# Side-chain swaps in a minibinder for a Nonlabens STAS/SEC14 domain-containing protein

Target, the STAS/SEC14 domain-containing protein from Nonlabens (possibly one domain of it): MIKLIAVENPEILAFKVIQELEKDDVDWLIERIAKREKRQDESVLLYVEFEDFGELTITRIWDHFKMLLNHIMELLATVKKIAVVTSNISLREKLSMEFKIVPKIAFNSFDLHEKDVAADWLVKEK

Starting minibinder: SPDEDEAIDIFAQRLFLFASDWSDDQFEELVQAAKGDPGGIELLRAAVKKGKKSKYKIVRKAARKLEKVLANN

Computed backbone of the complex, before any changes:
């Protein structure tokens, strides 16, 4: 399940993922990013918080990577920066390795107590 | 507009980085999941071709493990 959340800075598009992302959640997320990019005529600053992240089965991982293939080029065209906020250290390590391959999108990850730091990082001109 | 070849290359790099510590059994499960989808095995074979040419040793290693598992299925 995924829902839109409010953060203080209106430049940030913010979401909360509860437990896991289903295919319909990903399709909805991508549509919201595209609409925001079109409305502001500028690449999106994306904040994603994971509240409760269970273990992924191999079938779920396969579905995730298929969904990535379907959407990666649109994300590269519409997103400037992504901040991920989670207590899952393994996810943070894997995402950090993966984003070394995707140089067009600036990526950083933060612990659940660092939400304000994540928001501040997103709006830096870096 | 996005280049499909670039999309497959990004897919392969991210998959094999994610799976860099996977066992043969985990790759077998991945193959079984892909069999459930139209074109899934063809996508994995395309990803192996990309991964074997990666400049990253950990990606090349994971791609060769998947290649072996695919050949045994």
């Amino acid at each position: 399940m995924i829902k839109l959340i409010a953060v203080e800075n209106p430049e940030i598009l913010a979401f909360k993922v509860i437990q896991e992302l289903e295919k319909d959640d990903v399709d909805w997320l991508i549509e919201r990013i595209a609409k925001r990019e079109k409305r502001q005529d500028e690449s999106v600053l994306l904040y994603v918080e994971f509240e409760d992240f269970g273990e992924l089965t191999i079938t779920r991982i396969w579905d995730h990577f298929k969904m990535l293939l379907n959407h990666i080029m649109e994300l590269l065209a519409t997103v400037k920066k992504i901040a991920v906020v989670t207590s899952n250290i393994s996810l943070r390590e894997k995402l950090s390795m993966e984003f070394k391959i995707v140089p067009k999108i600036a990526f950083n990850s933060f612990d659940l107590h660092e939400k304000d730091v994540a928001a501040d990082w997103l709006v830096k001109e870096k | 507009s996005p280049d499909e070849d670039e999309a497959i290359d990004i897919f392969a790099q991210r998959l094999f980085l994610f799976a860099s510590d996977w066992s043969d059994d985990q790759f077998e499960e991945l193959v079984q999941a892909a069999k459930g989808d139209p074109g899934g095995i063809e996508l994995l074979r395309a990803a192996v071709k990309k991964g074997k040419k990666s400049k990253y040793k950990i990606v090349r290693k994971a791609a060769r493990k998947l290649e072996k598992v695919l050949a045994n299925n």

All structures and binding outcomes described here were computed, and none was measured.

## p.Leu17Ser

Binder Leu17 lay against target Met97 and Ile101. Swapping it for serine was expected to leave affinity about the same, and the starting design remained the current lead. Serine only grazed those residues and target Glu98, suggesting that leucine's bulk was dispensable.

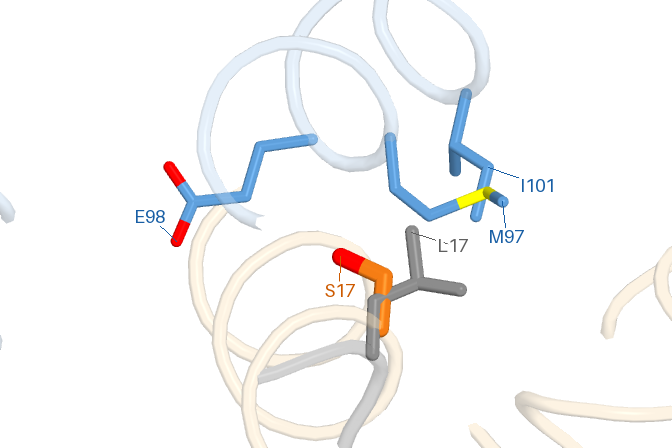
Binder p.Leu17Ser beside target Met97, Glu98 and Ile101, with the old side chain gray, the new one orange and target residues blue. The close-ups each come from a single predicted structure, whose polar contacts are dashed; the text counts only contacts that most of the models share.

## p.Gln26Ser

Gln26, in the binder's second helix, rested on target Ile58. Serine here was expected to reduce affinity sharply. No reliable complex emerged, so the cause was uncertain, though serine may have been too short to cover Ile58.

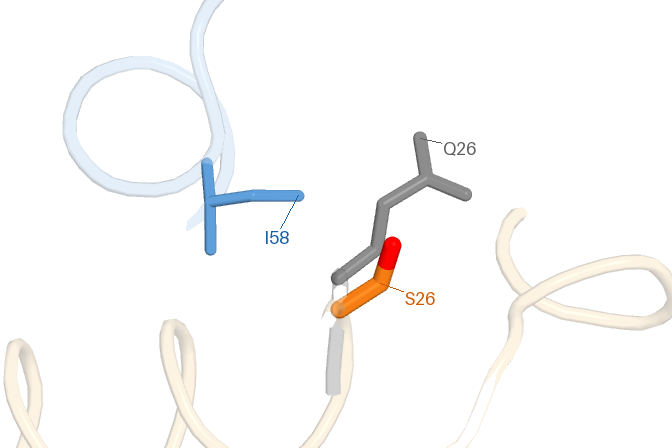
Binder p.Gln26Ser near target Ile58.

## p.Leu30Lys

Binder Leu30 touched target Ile58 and Trp62. A large loss of affinity was expected with lysine, and the candidate could not be placed with confidence. Burying a charge against these nonpolar residues was probably costly.

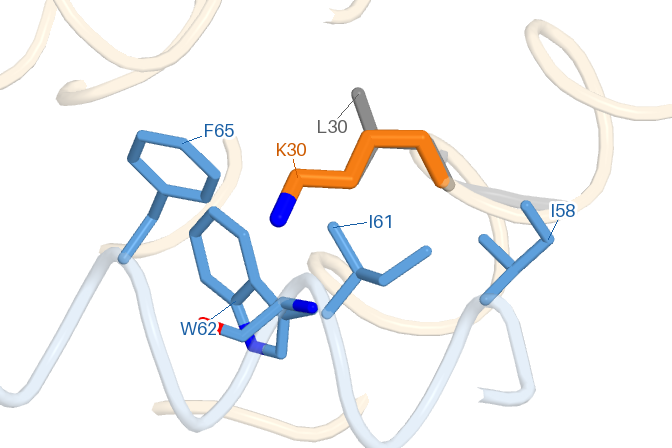
Binder p.Leu30Lys, overlaid on the earlier pose, with target Ile58, Ile61, Trp62 and Phe65.

## p.Phe18Trp

Binder Phe18 sat among target Ile61, Phe65, Lys94 and Glu98, with a backbone hydrogen bond to Lys94. Tryptophan was expected to enhance affinity greatly, and this candidate became the current lead. It kept those contacts and also reached target Leu91, so the larger ring probably filled the hydrophobic site more completely.

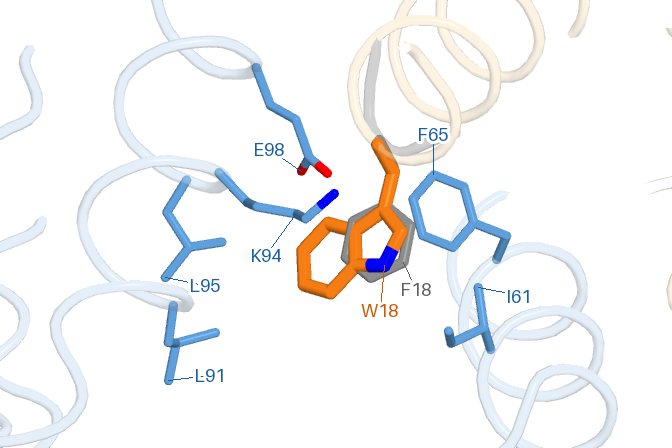
Binder p.Phe18Trp among target Ile61, Phe65, Leu91, Lys94, Leu95 and Glu98.

## p.Asp3Val + p.Leu17Ala + p.Ile58Val

In the current lead, binder Leu17 met target Met97, Glu98 and Ile101, while binder Asp3 and Ile58 brushed target Met73 and Met97, respectively. Together the swaps were expected to enhance affinity substantially, and all were carried forward.

Binder Val3 still skimmed Met73, Val58 grazed Ile101, and Ala17 kept only Met97. Binder Trp18 gained contacts with target Leu56 and Leu95 and a hydrogen bond to Glu98. A smaller neighbor may have let it settle deeper, but no swap could be credited alone.

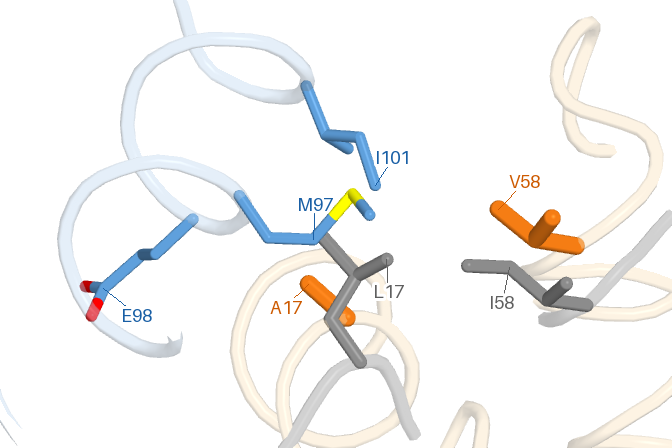
Binder p.Leu17Ala and p.Ile58Val near target Met97, Glu98 and Ile101.

## p.Glu6Val + p.Trp18Gln

Binder Glu6 leaned on target Met73, and Trp18 occupied the site between target Phe65 and Lys94. The pair was expected to reduce affinity severely and gave no dependable pose. Losing the large ring was a plausible cause, although Val6 could have contributed.

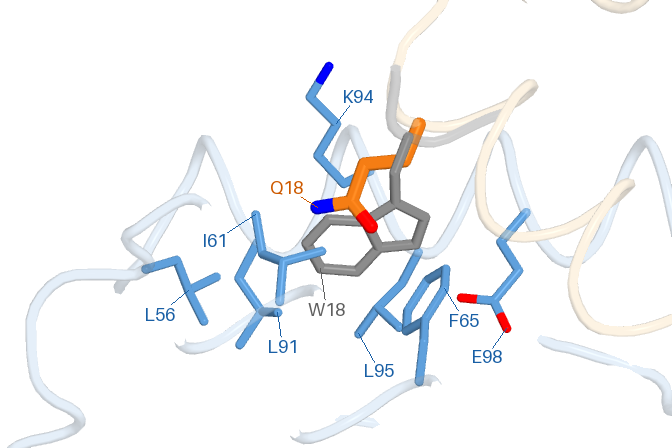
Binder p.Trp18Gln, overlaid on the earlier pose, with target Leu56, Ile61, Phe65, Leu91, Lys94, Leu95 and Glu98.

## p.Ala17Phe

Binder Ala17 touched only target Met97. With phenylalanine, expected affinity fell steeply. The ring added target Ile101, but binder Trp18 lost its hydrogen bond to Glu98 and binder Val59 left Ile101. Since serine and alanine had been accommodated, the ring probably crowded this edge of the interface.

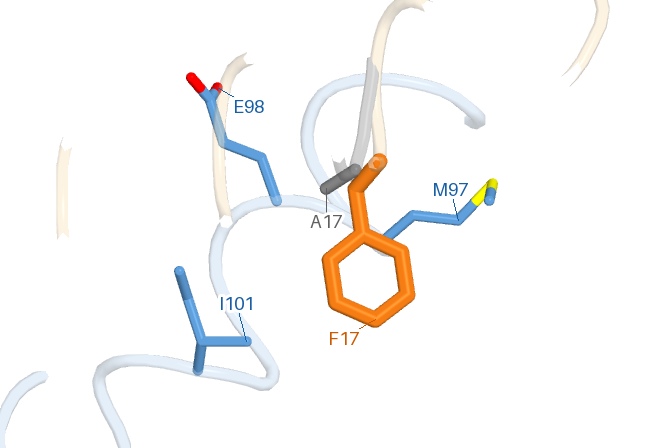
Binder p.Ala17Phe beside target Met97, Glu98 and Ile101.

## p.Phe11Leu + p.Glu29Asp + p.Val59Ile

Binder Phe11 contacted target Phe65 and Leu69, Glu29 met target Ile58, and Val59 met target Ile101. These conservative swaps were expected to reduce affinity markedly. Each position kept its partners, and Leu11 added target Leu68 and Ile72. However, binder Arg14 and Trp18 both lost Phe65, suggesting that the combination disturbed the central packing.

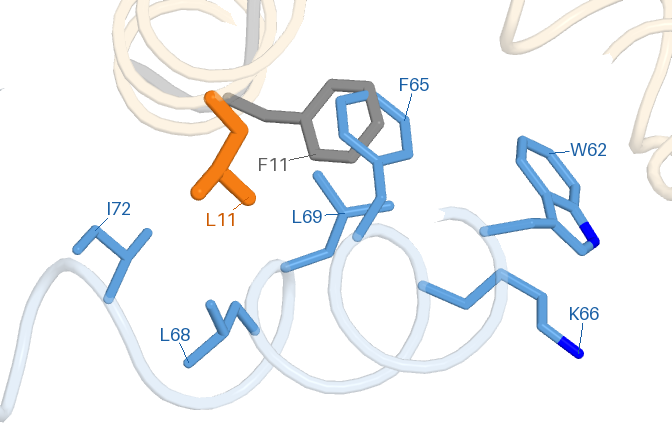
Binder p.Phe11Leu among target Trp62, Phe65, Lys66, Leu68, Leu69 and Ile72.

## p.Glu6Val + p.Ala34Val + p.Tyr56Phe

Binder Glu6, Ala34 and Tyr56 rested on target Met73, Trp62 and Ile101, respectively. The candidate was expected to have much lower affinity. Those pairings survived, but binder Ala33 lost Trp62 and Trp18 lost its hydrogen bond to Glu98. Branched Val34 may have displaced the neighboring alanine, though its effect was not isolated.

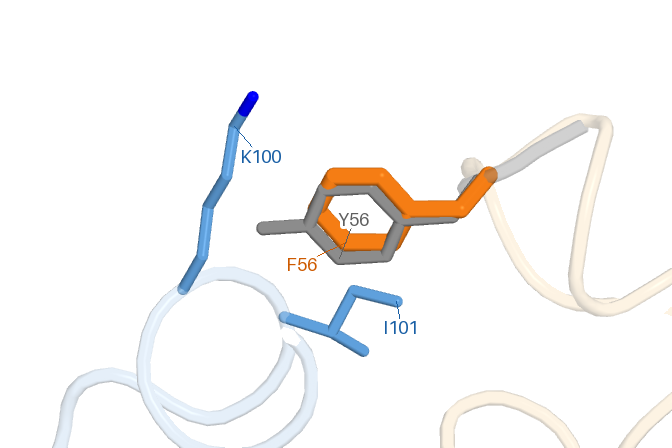
Binder p.Tyr56Phe near target Lys100 and Ile101.

## p.Glu6Ala

Binder Glu6 bordered target Met73. Little change in affinity was expected from alanine, and the current lead stood. Ala6 still touched Met73, and binder Ile10 picked up target Leu76. The glutamate's charge apparently contributed little.

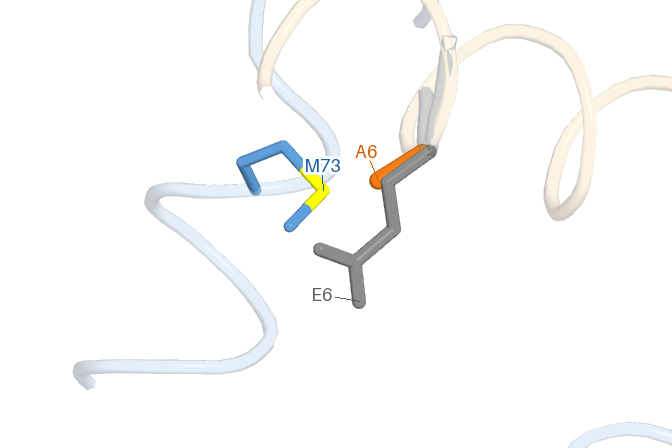
Binder p.Glu6Ala beside target Met73.

## p.Ile8Trp

Binder Ile8 made only glancing contact with target Leu69. Tryptophan was expected to reduce affinity considerably. It pressed against Leu69, and binder Ile10 and Arg14 gained target Val102, but Gln13, Ala17 and Trp18 lost target Ile101, Met97 and Leu91, respectively. The added bulk may have shifted the first helix.

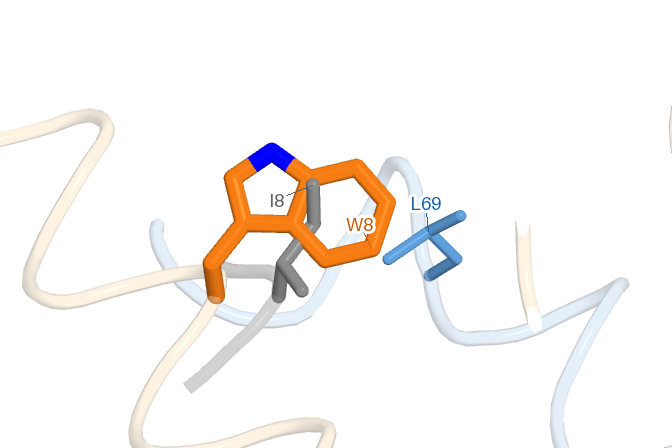
Binder p.Ile8Trp beside target Leu69.

## p.Arg14Met + p.Phe16Leu

Binder Arg14 lay on target Phe65 and formed a salt bridge with Glu98, whereas Phe16 had no lasting target contact. The swaps were expected to enhance affinity, and both entered the current lead.

Met14 touched target Phe65, Leu68, Glu98 and Ile101, while Leu16 stayed out of the interface. Binder Tyr56 gained a hydrogen bond to target Lys100's backbone. Trp18 gained a backbone hydrogen bond to Glu98 but lost target Leu56, Leu91 and Leu95. A flexible, nonpolar chain may have suited this largely hydrophobic patch better than arginine, although Leu16 could have helped indirectly.

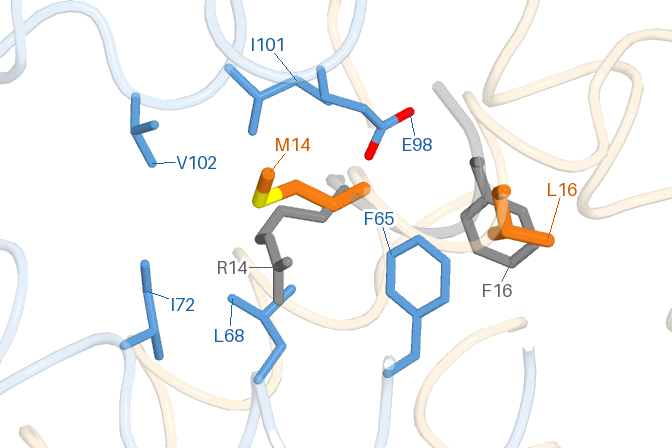
Binder p.Arg14Met and p.Phe16Leu with target Phe65, Leu68, Ile72, Glu98, Ile101 and Val102.

## p.Ala7Met + p.Tyr56Asp

Binder Ala7 touched target Met73, and Tyr56 engaged target Lys100 and Ile101. Expected affinity declined with this pair. Met7 added target Leu69, but Asp56 held no stable contact, and binder Trp18 lost its backbone bond to Glu98. Removing tyrosine's ring and hydroxyl may have outweighed the new packing.

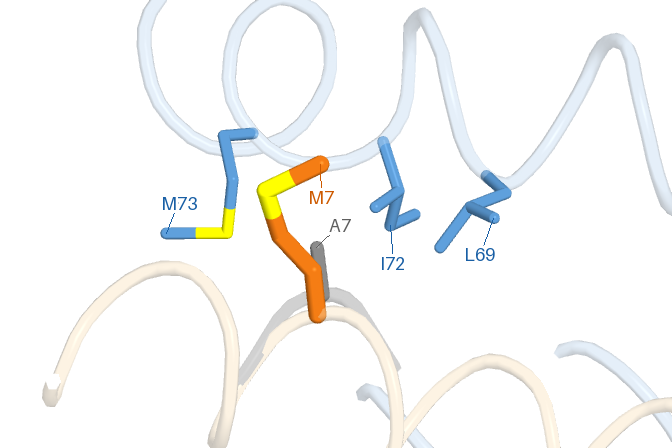
Binder p.Ala7Met near target Leu69, Ile72 and Met73.

## p.Gln13Glu

Binder Gln13 lay against target Ile101. Glutamate was expected to leave affinity essentially unchanged and was not retained. It kept the contact, which probably depended on the carbon chain that both residues share.

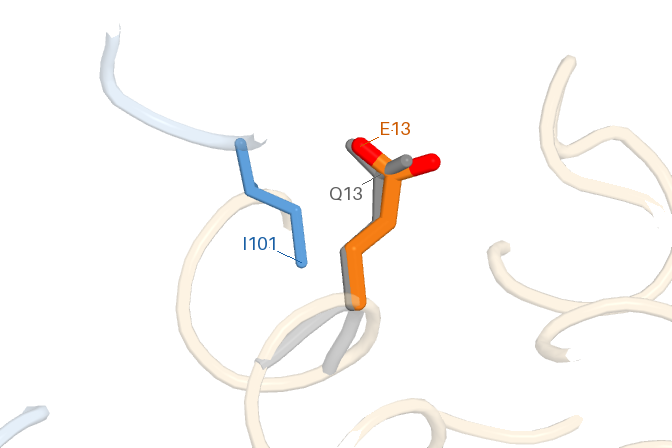
Binder p.Gln13Glu beside target Ile101.

## p.Leu15Ala + p.Leu30Ile

Binder Leu15 contacted target Phe65, and Leu30 contacted target Trp62. These swaps were expected to reduce affinity. Ala15 still met Phe65, and Ile30 touched target Ile58, Trp62 and Phe65, but binder Met14 lost Phe65 and Phe11 lost Trp62. The rearranged side chains probably fitted the target's two rings less well.

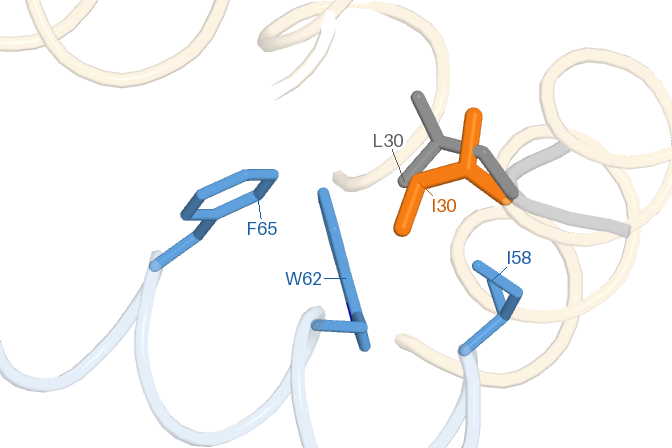
Binder p.Leu30Ile among target Ile58, Trp62 and Phe65.

## p.Phe11Tyr + p.Ala33Phe + p.Leu43Phe

Binder Phe11, Ala33 and Leu43 all touched target Trp62. Phe11 also met Phe65, and both it and Leu43 reached Leu69. A large reduction in affinity was expected for this candidate.

Tyr11 left Trp62 and hydrogen-bonded to the backbone of target Phe65 and Lys66. Phe33 added target Ile58 and Thr59, while Phe43 lost Leu69. The combined bulk may have overfilled the space around Trp62.

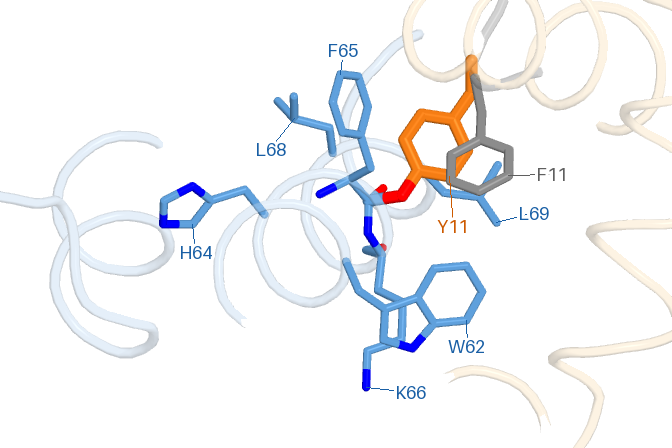
Binder p.Phe11Tyr among target Trp62, His64, Phe65, Lys66, Leu68 and Leu69.

## p.Ala34Ser

Binder Ala34 sat against target Trp62. Serine made no appreciable difference to expected affinity, so alanine stayed. The contact persisted, and binder Tyr56 gained target Met97. Small size seemed to matter more here than polarity.

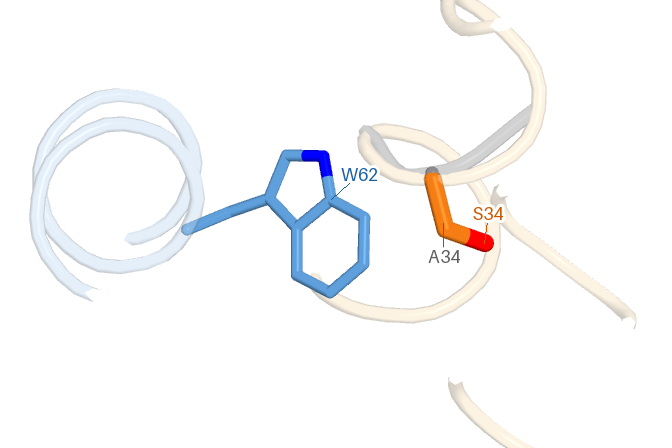
Binder p.Ala34Ser beside target Trp62.

## p.Met14Val + p.Leu15Glu + p.Leu43Ala

Binder Met14 spanned target Phe65, Leu68, Glu98 and Ile101, Leu15 touched Phe65, and Leu43 met Trp62 and Leu69. The combination was expected to reduce affinity drastically and yielded no trustworthy complex. Shortening two side chains and placing a charge beside Phe65 probably undermined the hydrophobic center.

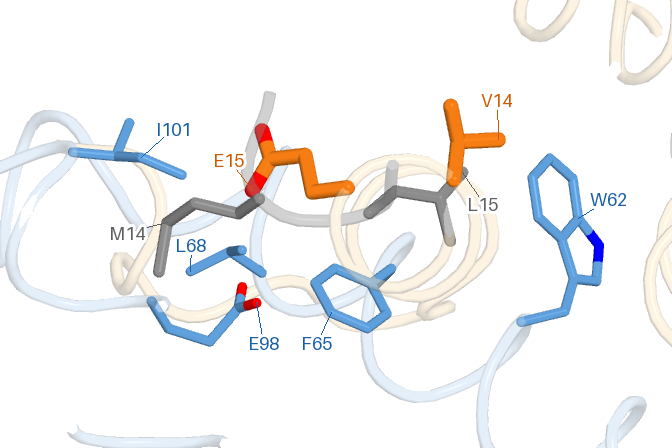
Binder p.Met14Val and p.Leu15Glu, overlaid on the earlier pose, with target Trp62, Phe65, Leu68, Glu98 and Ile101.

## The final design and the target's preferences

The best design carried p.Asp3Val + p.Arg14Met + p.Phe16Leu + p.Leu17Ala + p.Phe18Trp + p.Ile58Val. Its interface was modelled with confidence, and its expected affinity was far above that of the start.

Final minibinder: SPVEDEAIDIFAQMLLAWASDWSDDQFEELVQAAKGDPGGIELLRAAVKKGKKSKYKVVRKAARKLEKVLANN

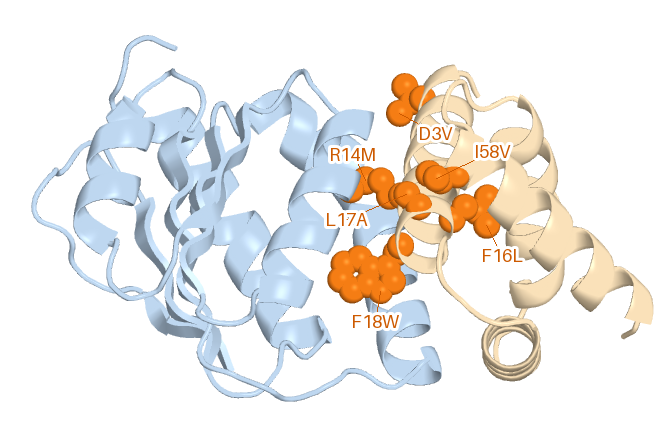
The final complex, with the target pale blue, the binder pale orange and side chains that differ from the start as orange spheres.

The predictions favored close hydrophobic packing around target Trp62 and Phe65, extending to Ile101. The clearest single gain came from tryptophan at binder position 18, between target Ile61, Phe65, Lys94 and Glu98. Methionine at 14 and a small residue at 17 accompanied it in the best design, though both arrived with other swaps.

Binder Phe11, Leu15, Leu30 and Leu43 supplied the remaining nonpolar center, with small residues at 33 and 34 against Trp62. At the edges, the predictions favored keeping binder Gln26 on target Ile58 and, less certainly, Tyr56 beside Lys100 and Ile101. Salt bridges from binder Asp21 to target Lys94 and from Asp37 to Lys66 were present but untested. Binder positions 6, 13 and 34 tolerated alanine, glutamate and serine, respectively.

The predictions disfavored large rings at binder positions 8 and 17, lysine at 30 and serine at 26. Added contacts were no assurance of higher expected affinity, especially when others around Trp62, Phe65 or Glu98 were lost.